Tuning a nanobody against a Panicum hallii protein

The target is a ubiquitin-like protease family profile domain-containing protein from Panicum hallii, or possibly one domain of it: MEFSPKMVIAPVLIHWHWCMYVWDFGRNKIIVLDPMDMPLGEEYMATKHRHSVSIMRAAMQEAKQRYFPNTPANMETWGIEYLTVFEARQHYIRSVRHVLREIL

The starting binder is a nanobody, numbered straight along its chain: QVKLEESGGGLVQAGGSLRLSCAASGSTSSISNMGWFRQAPGKEREFVADIFFSDGDEYYADSVKGRFTIYRDNYKNTVYLQMNSLKPEDTAVYYCNAFDRRLRRRYWGQGTQVTVSS

All structures and effects here are computed rather than measured, with each effect judged by comparing predicted interfaces.

What happens when the binder's serine 32 goes to glycine, serine 54 to aspartate, glycine 56 to aspartate and leucine 103 to arginine? Ser32 grazes the target's His17, Ser54 grazes its His15 and Trp16, and the others have no lasting contact. Predicted binding is essentially unchanged, so the starting sequence remains the working design. Asp54 hydrogen bonds to His15 and packs against Trp16, but the binder's Asp55 loses its own bond to His15, perhaps an even trade.

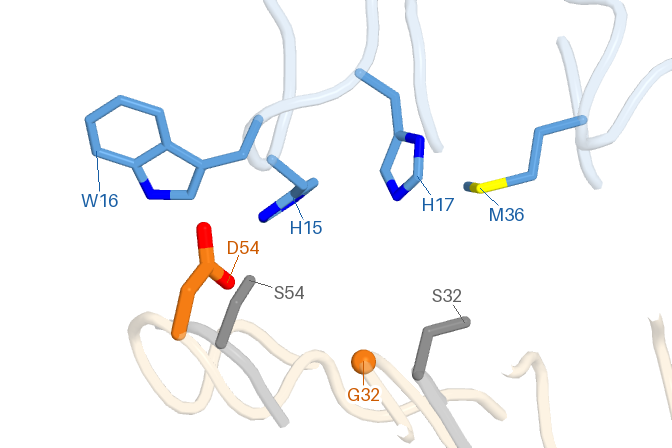
Serine 54 to aspartate and serine 32 to glycine near the target's His15, Trp16 and His17, with old side chains gray, new ones orange and target residues blue. In every panel, a dashed line is a polar contact in that particular model; the description keeps to bonds found in a majority of the models.

How does the binder take asparagine 33 to glycine, phenylalanine 52 to leucine, aspartate 57 to serine and tyrosine 59 to histidine? Asn33 brushes the target's Met36 and Tyr44. The other three lie against its His15, with Phe52 also reaching Lys48, and Tyr59 adding a hydrogen bond to His15 and contact with Thr47 and Lys48. The mutant is predicted to weaken binding sharply and is dropped. No reliable pose emerges, possibly because so much of the surface around His15 shrinks at once.

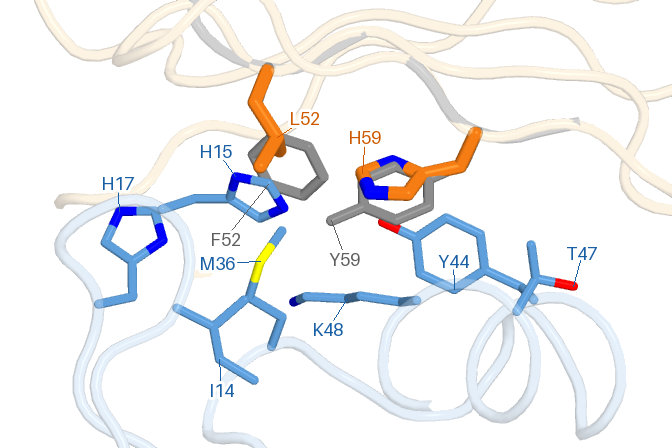
Tyrosine 59 to histidine and phenylalanine 52 to leucine, overlaid on the earlier pose near the target's His15, Thr47 and Lys48.

What about serine 32 to valine, phenylalanine 52 to leucine, aspartate 55 to tryptophan and arginine 101 to glutamate? Alongside the Ser32 and Phe52 contacts, Asp55 hydrogen bonds to the target's His15, while Arg101 bonds to its Trp16 backbone and rests on His17. The result is a large predicted loss, and the mutant is discarded. Its placement is uncertain. Both mutants with Leu52 fare badly, though neither isolates that mutation.

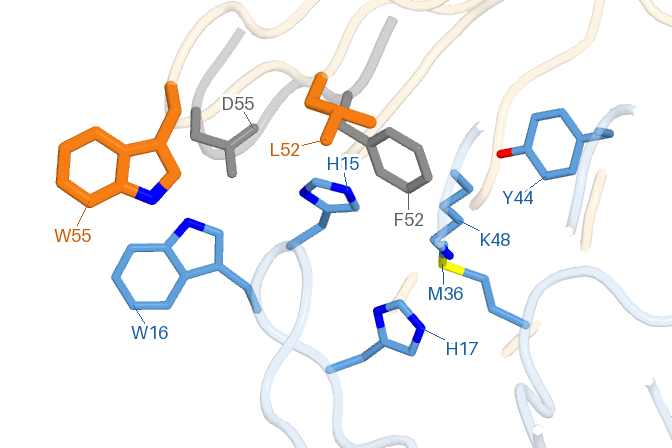
Phenylalanine 52 to leucine and aspartate 55 to tryptophan near the target's His15, Trp16 and Lys48.

Next, what comes of serine 32 to alanine, aspartate 50 to glycine, aspartate 55 to threonine and aspartate 57 to asparagine? The binder's Asp50 packs and hydrogen bonds with the target's Tyr44, while Asp55 and Asp57 meet its His15. This set is predicted to impair binding severely and is not kept. The complex has no dependable pose, plausibly because carboxylates facing both Tyr44 and His15 vanish together.

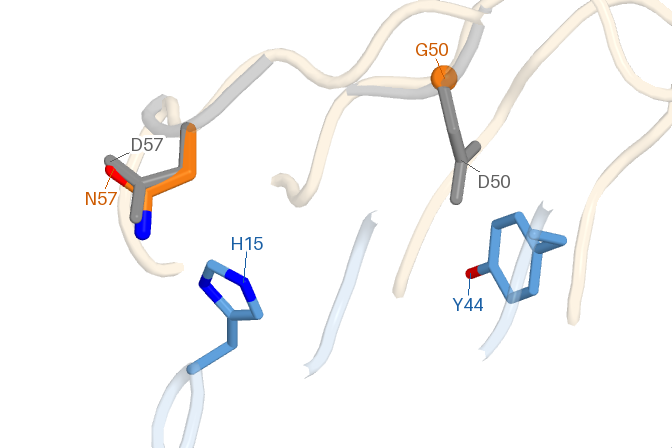
Aspartate 50 to glycine and aspartate 57 to asparagine, overlaid on the earlier pose beside the target's His15 and Tyr44.

What does aspartate 55 to tyrosine do alone? The aspartate hydrogen bonds to the target's His15. The swap is predicted to weaken binding, so Asp55 stays. Tyr55 finds no steady partner, and the binder's Phe52 slips off the target's Lys48. Losing a bond to His15 with nothing to replace it probably contributes.

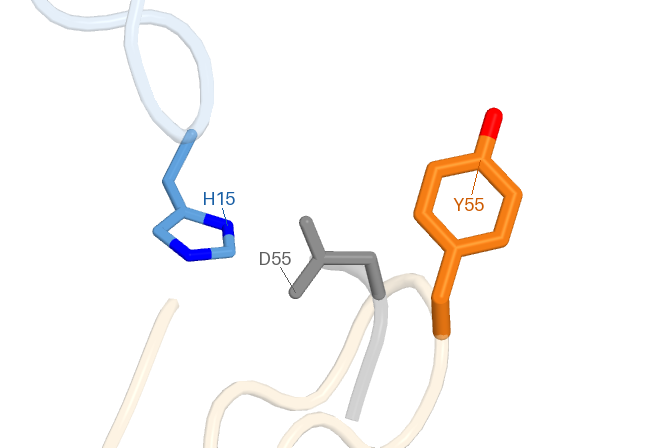
Aspartate 55 to tyrosine beside the target's His15.

And asparagine 33 to histidine? This CDR1 residue only skims the target's Met36 and Tyr44. Here there is a predicted gain, and His33 enters the working design. It packs against Met36 and hydrogen bonds to the target's Asp37, while the binder's Arg106 gains a bond to the Met36 backbone. The larger, polar ring seems to span a gap that asparagine leaves open.

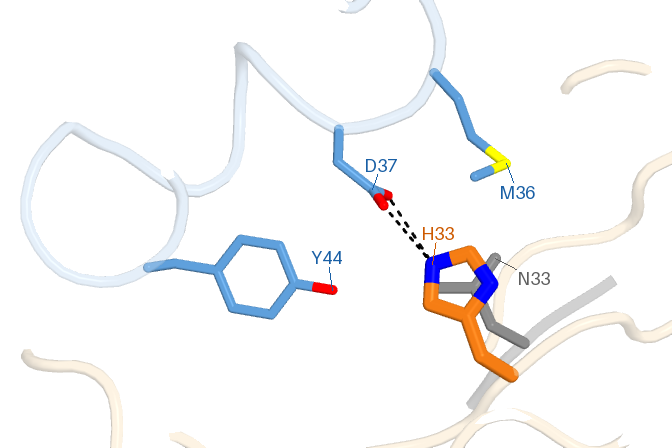
Asparagine 33 to histidine near the target's Met36, Asp37 and Tyr44.

How does aspartate 50 to arginine play out? Asp50, in CDR2, is the hydrogen bond partner of the target's Tyr44. Predicted binding falls steeply, and the mutation is rejected. No trustworthy pose remains. A long, positive side chain may struggle to fit where a short acid sat, close to the target's positive Lys48.

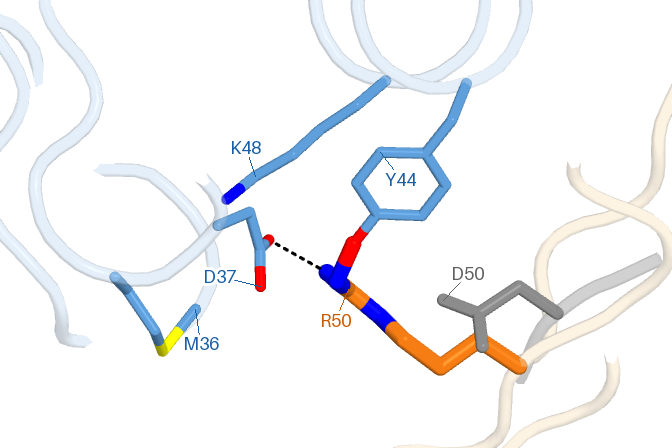
Aspartate 50 to arginine near the target's Tyr44 and Lys48.

What if histidine 33 goes to glutamine, aspartate 50 to tyrosine, asparagine 97 to threonine and phenylalanine 99 to leucine? His33 engages the target's Met36 and Asp37, Asp50 its Tyr44 and Phe99 its Met36, while Asn97 has no regular partner. The combination is predicted to impair binding and is set aside. Gln33 now bonds to Tyr44, Tyr50 packs on Tyr44 and bonds to the Lys48 backbone, and Leu99 touches His17 and Met36. These may not repay the lost bonds from His33 to Asp37 and from the binder's Arg106 to the Met36 backbone.

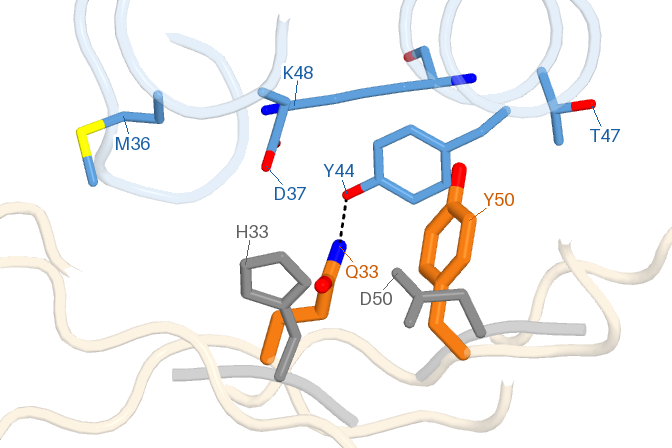
Aspartate 50 to tyrosine and histidine 33 to glutamine near the target's Asp37, Tyr44 and Lys48.

What follows from histidine 33 to arginine, aspartate 50 to asparagine, arginine 101 to threonine and arginine 106 to aspartate? The first three hold the target's Met36 and Asp37, Tyr44, and Trp16 and His17, respectively. Arg106 bonds to its Met36 backbone, forms a salt bridge with Asp37 and lies on Leu40. A heavy predicted loss rules this mutant out. Its pose is unresolved, but an acid facing Asp37 is one suspect, since attraction would turn to repulsion.

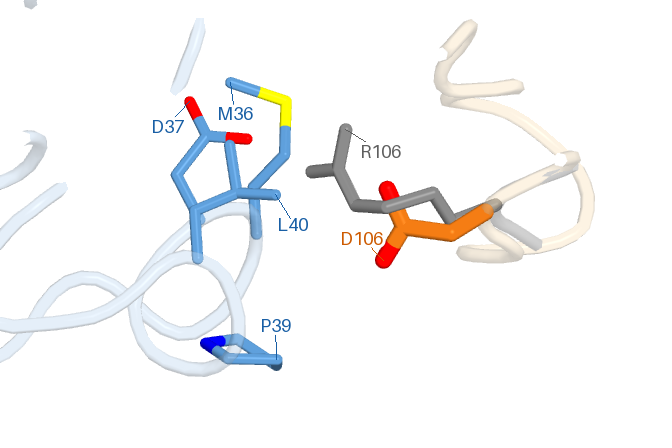
Arginine 106 to aspartate, overlaid on the earlier pose near the target's Met36, Asp37 and Leu40.

What about aspartate 57 to glutamate, arginine 101 to leucine, arginine 104 to tyrosine and arginine 105 to glutamate? Asp57 touches the target's His15 and Arg101 its Trp16 and His17, while the other arginines have no stable contact in the working design. Together they are predicted to strengthen binding, and all four carry forward. Glu57 stays on His15, Leu101 keeps the His17 contact without the Trp16 bond, and Tyr104 settles onto the target's Met36. An aromatic ring suits methionine, though the credit cannot be divided here.

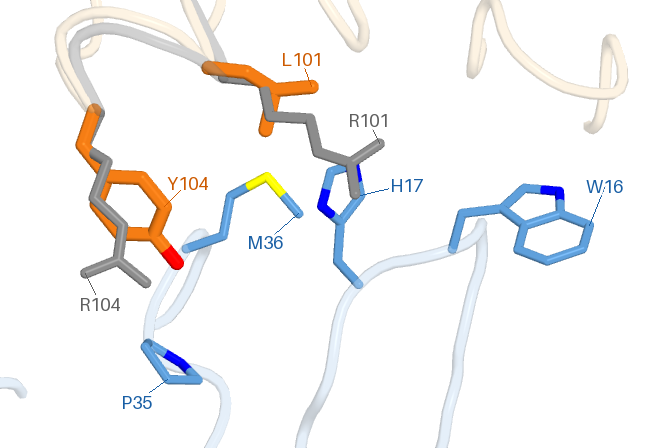
Arginine 101 to leucine and arginine 104 to tyrosine near the target's Trp16, His17 and Met36.

Does leucine 103 to arginine matter by itself? This CDR3 leucine has no persistent contact with the target. Predicted binding hardly moves, and Leu103 stays. Arginine finds no partner either, so the position probably lies outside the interface.

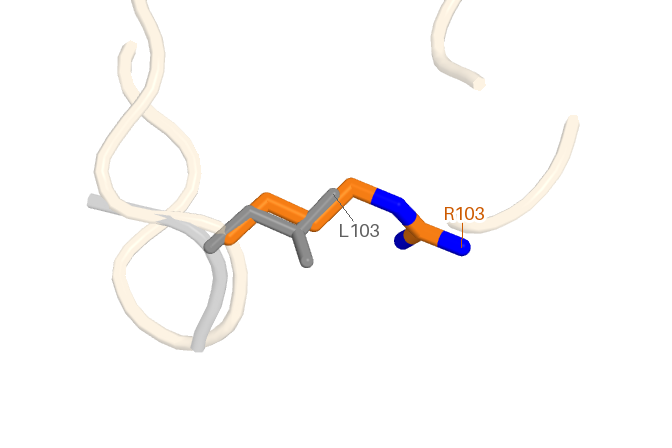
Leucine 103 to arginine, with no target residue close enough to draw.

How do aspartate 50 to lysine, tyrosine 59 to asparagine, tyrosine 104 to leucine and arginine 106 to lysine fare together? Asp50 holds the target's Tyr44, Tyr59 its His15, Thr47 and Lys48, Tyr104 its Met36, and Arg106 its Met36, Asp37 and Leu40. They are predicted to weaken binding greatly, and none is adopted. With no credible pose and so many contacts altered, no single cause can be named.

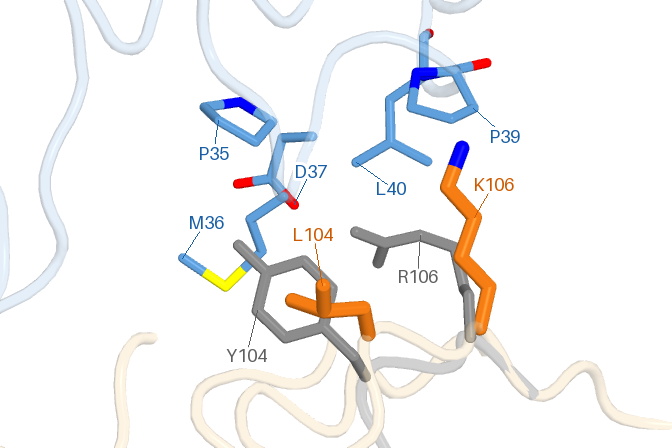
Arginine 106 to lysine and tyrosine 104 to leucine, overlaid on the earlier pose near the target's Met36, Asp37 and Leu40.

What does phenylalanine 99 to methionine change? The ring sits against the target's Met36. The prediction is about level, so Phe99 is retained. Met99 covers the same residue, and although nearby contacts shift, the site appears to accept another sizeable nonpolar side chain.

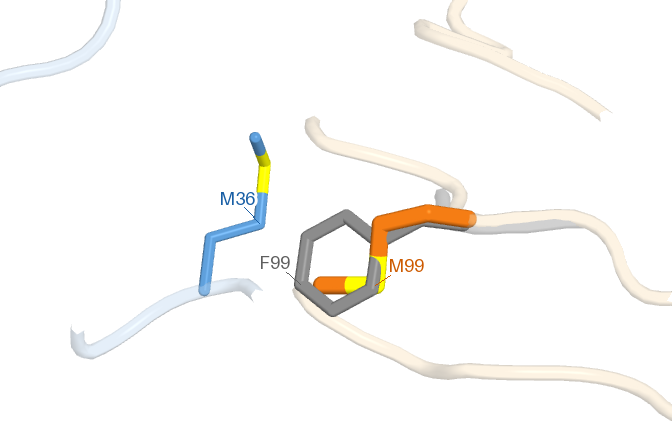
Phenylalanine 99 to methionine beside the target's Met36.

And tyrosine 104 to leucine on its own? Tyr104 also leans on the target's Met36. This brings a large predicted loss, and the tyrosine stays. Leu104 makes no lasting contact, like the arginine before it, suggesting that the ring's reach and flat face matter more than simply being nonpolar.

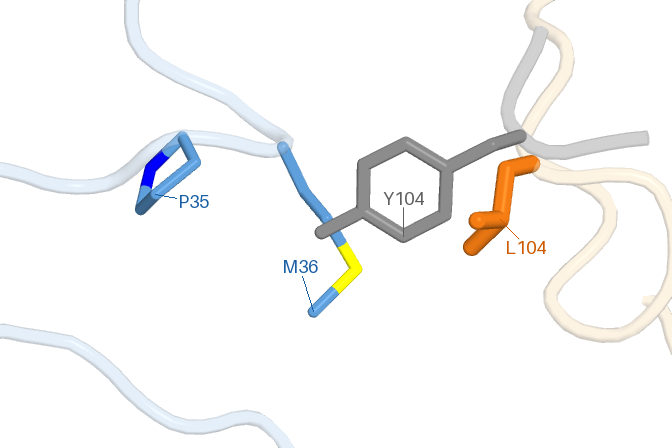
Tyrosine 104 to leucine near the target's Pro35 and Met36.

What happens with phenylalanine 52 to threonine, serine 54 to tyrosine, aspartate 55 to threonine and phenylalanine 99 to tyrosine? The first three border the target's His15, with Phe52 also on Lys48 and Ser54 grazing Trp16, while Phe99 covers its Met36. The mutant is predicted to impair binding badly and is left behind. It has no settled pose, perhaps because His15 loses both an aromatic neighbor and an acidic one.

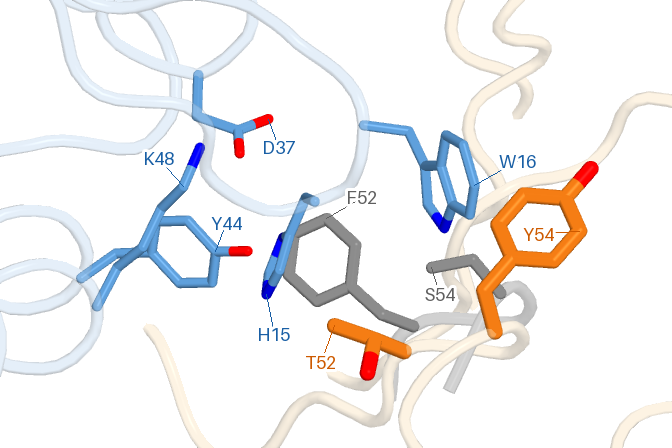
Phenylalanine 52 to threonine and serine 54 to tyrosine near the target's His15, Trp16 and Lys48.

What about arginine 106 to proline? Arg106 ties together the target's Met36 backbone, Asp37 and Leu40. The predicted loss is severe, so the arginine remains. No convincing pose is found. Proline cannot supply the salt bridge or side-chain hydrogen bond, and it may also distort CDR3.

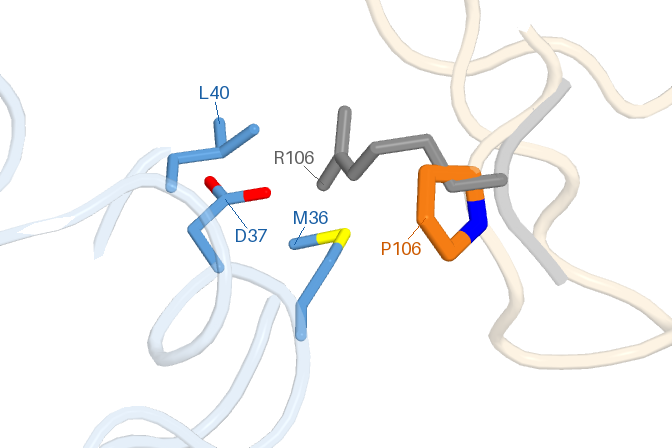
Arginine 106 to proline, overlaid on the earlier pose near the target's Met36, Asp37 and Leu40.

How does the binder respond to histidine 33 to asparagine, glutamate 57 to aspartate, leucine 101 to arginine and arginine 102 to glutamate? His33 meets the target's Met36 and Asp37, Glu57 its His15 and Leu101 its His17, while Arg102 has no steady partner. These mutations are predicted to weaken binding substantially and are not carried on. Asp57 and Arg101 keep those contacts, but Asn33 merely brushes Met36 and Tyr44. The missing Asp37 bond is a likely contributor, given the earlier gain from His33 alone.

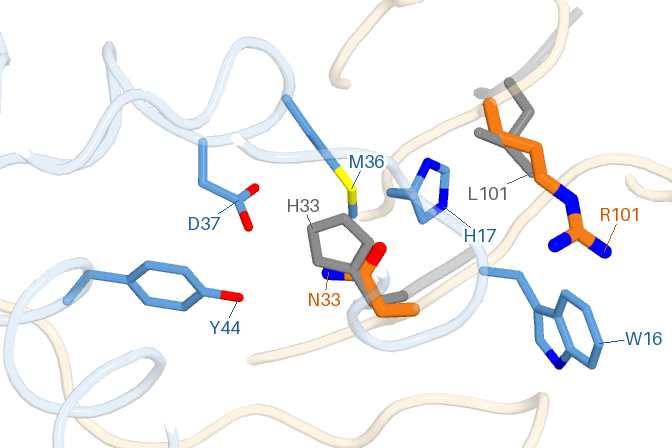
Histidine 33 to asparagine and leucine 101 to arginine near the target's His17, Met36 and Asp37.

What do serine 32 to glycine and serine 54 to aspartate do as a pair? Ser32 lightly touches the target's His17 and Met36, and Ser54 its His15 and Trp16. The pair is predicted to improve binding and joins the working design. Gly32 has no steady contact, while Asp54 packs on His15 and Trp16 and hydrogen bonds to His15. The binder's Asp55 again gives up its bond to His15, but this time Glu57 gains one. That may explain why the same mutations had no net effect in the first mutant, though it also carried two others.

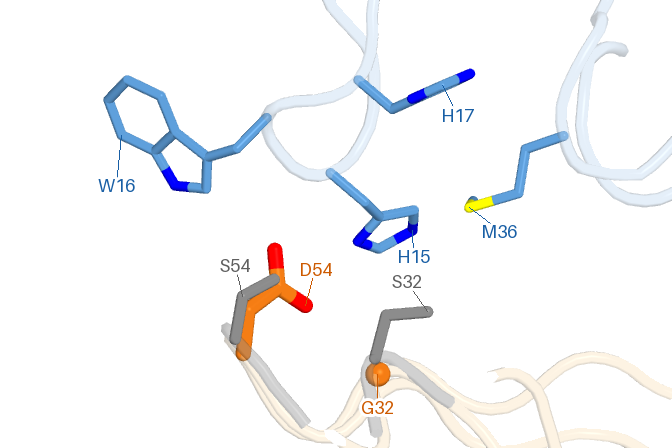
Serine 54 to aspartate and serine 32 to glycine near the target's His15, Trp16 and His17.

This design is the best overall, with a confidently modelled interface and a large predicted gain over the start: QVKLEESGGGLVQAGGSLRLSCAASGSTSSIGHMGWFRQAPGKEREFVADIFFDDGEEYYADSVKGRFTIYRDNYKNTVYLQMNSLKPEDTAVYYCNAFDLRLYERYWGQGTQVTVSS

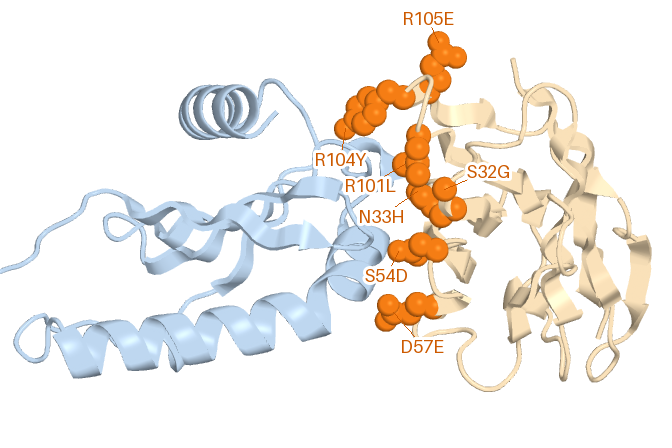
The final complex, with the target pale blue, the binder pale orange and side chains that differ from the start as orange spheres.

The predictions favor a binder that surrounds the target's His15 with hydrogen bond partners and aromatic rings, here Asp54, Glu57, Tyr59 and Phe52. Around the target's Met36 and Asp37, they favor histidine at binder position 33, phenylalanine or methionine at 99, arginine at 106 and tyrosine at 104, which in the final design also bonds to the target's His17 and Met36 backbone. The target's Tyr44 is best served by aspartate at 50, while the framework's Phe37, Phe47 and Trp108 cover the helix bearing Leu40 and Tyr44. The predictions argue against arginine at 50, tyrosine at 55, leucine at 104 and proline at 106 and, less certainly, against shrinking the rings at 52 and 59.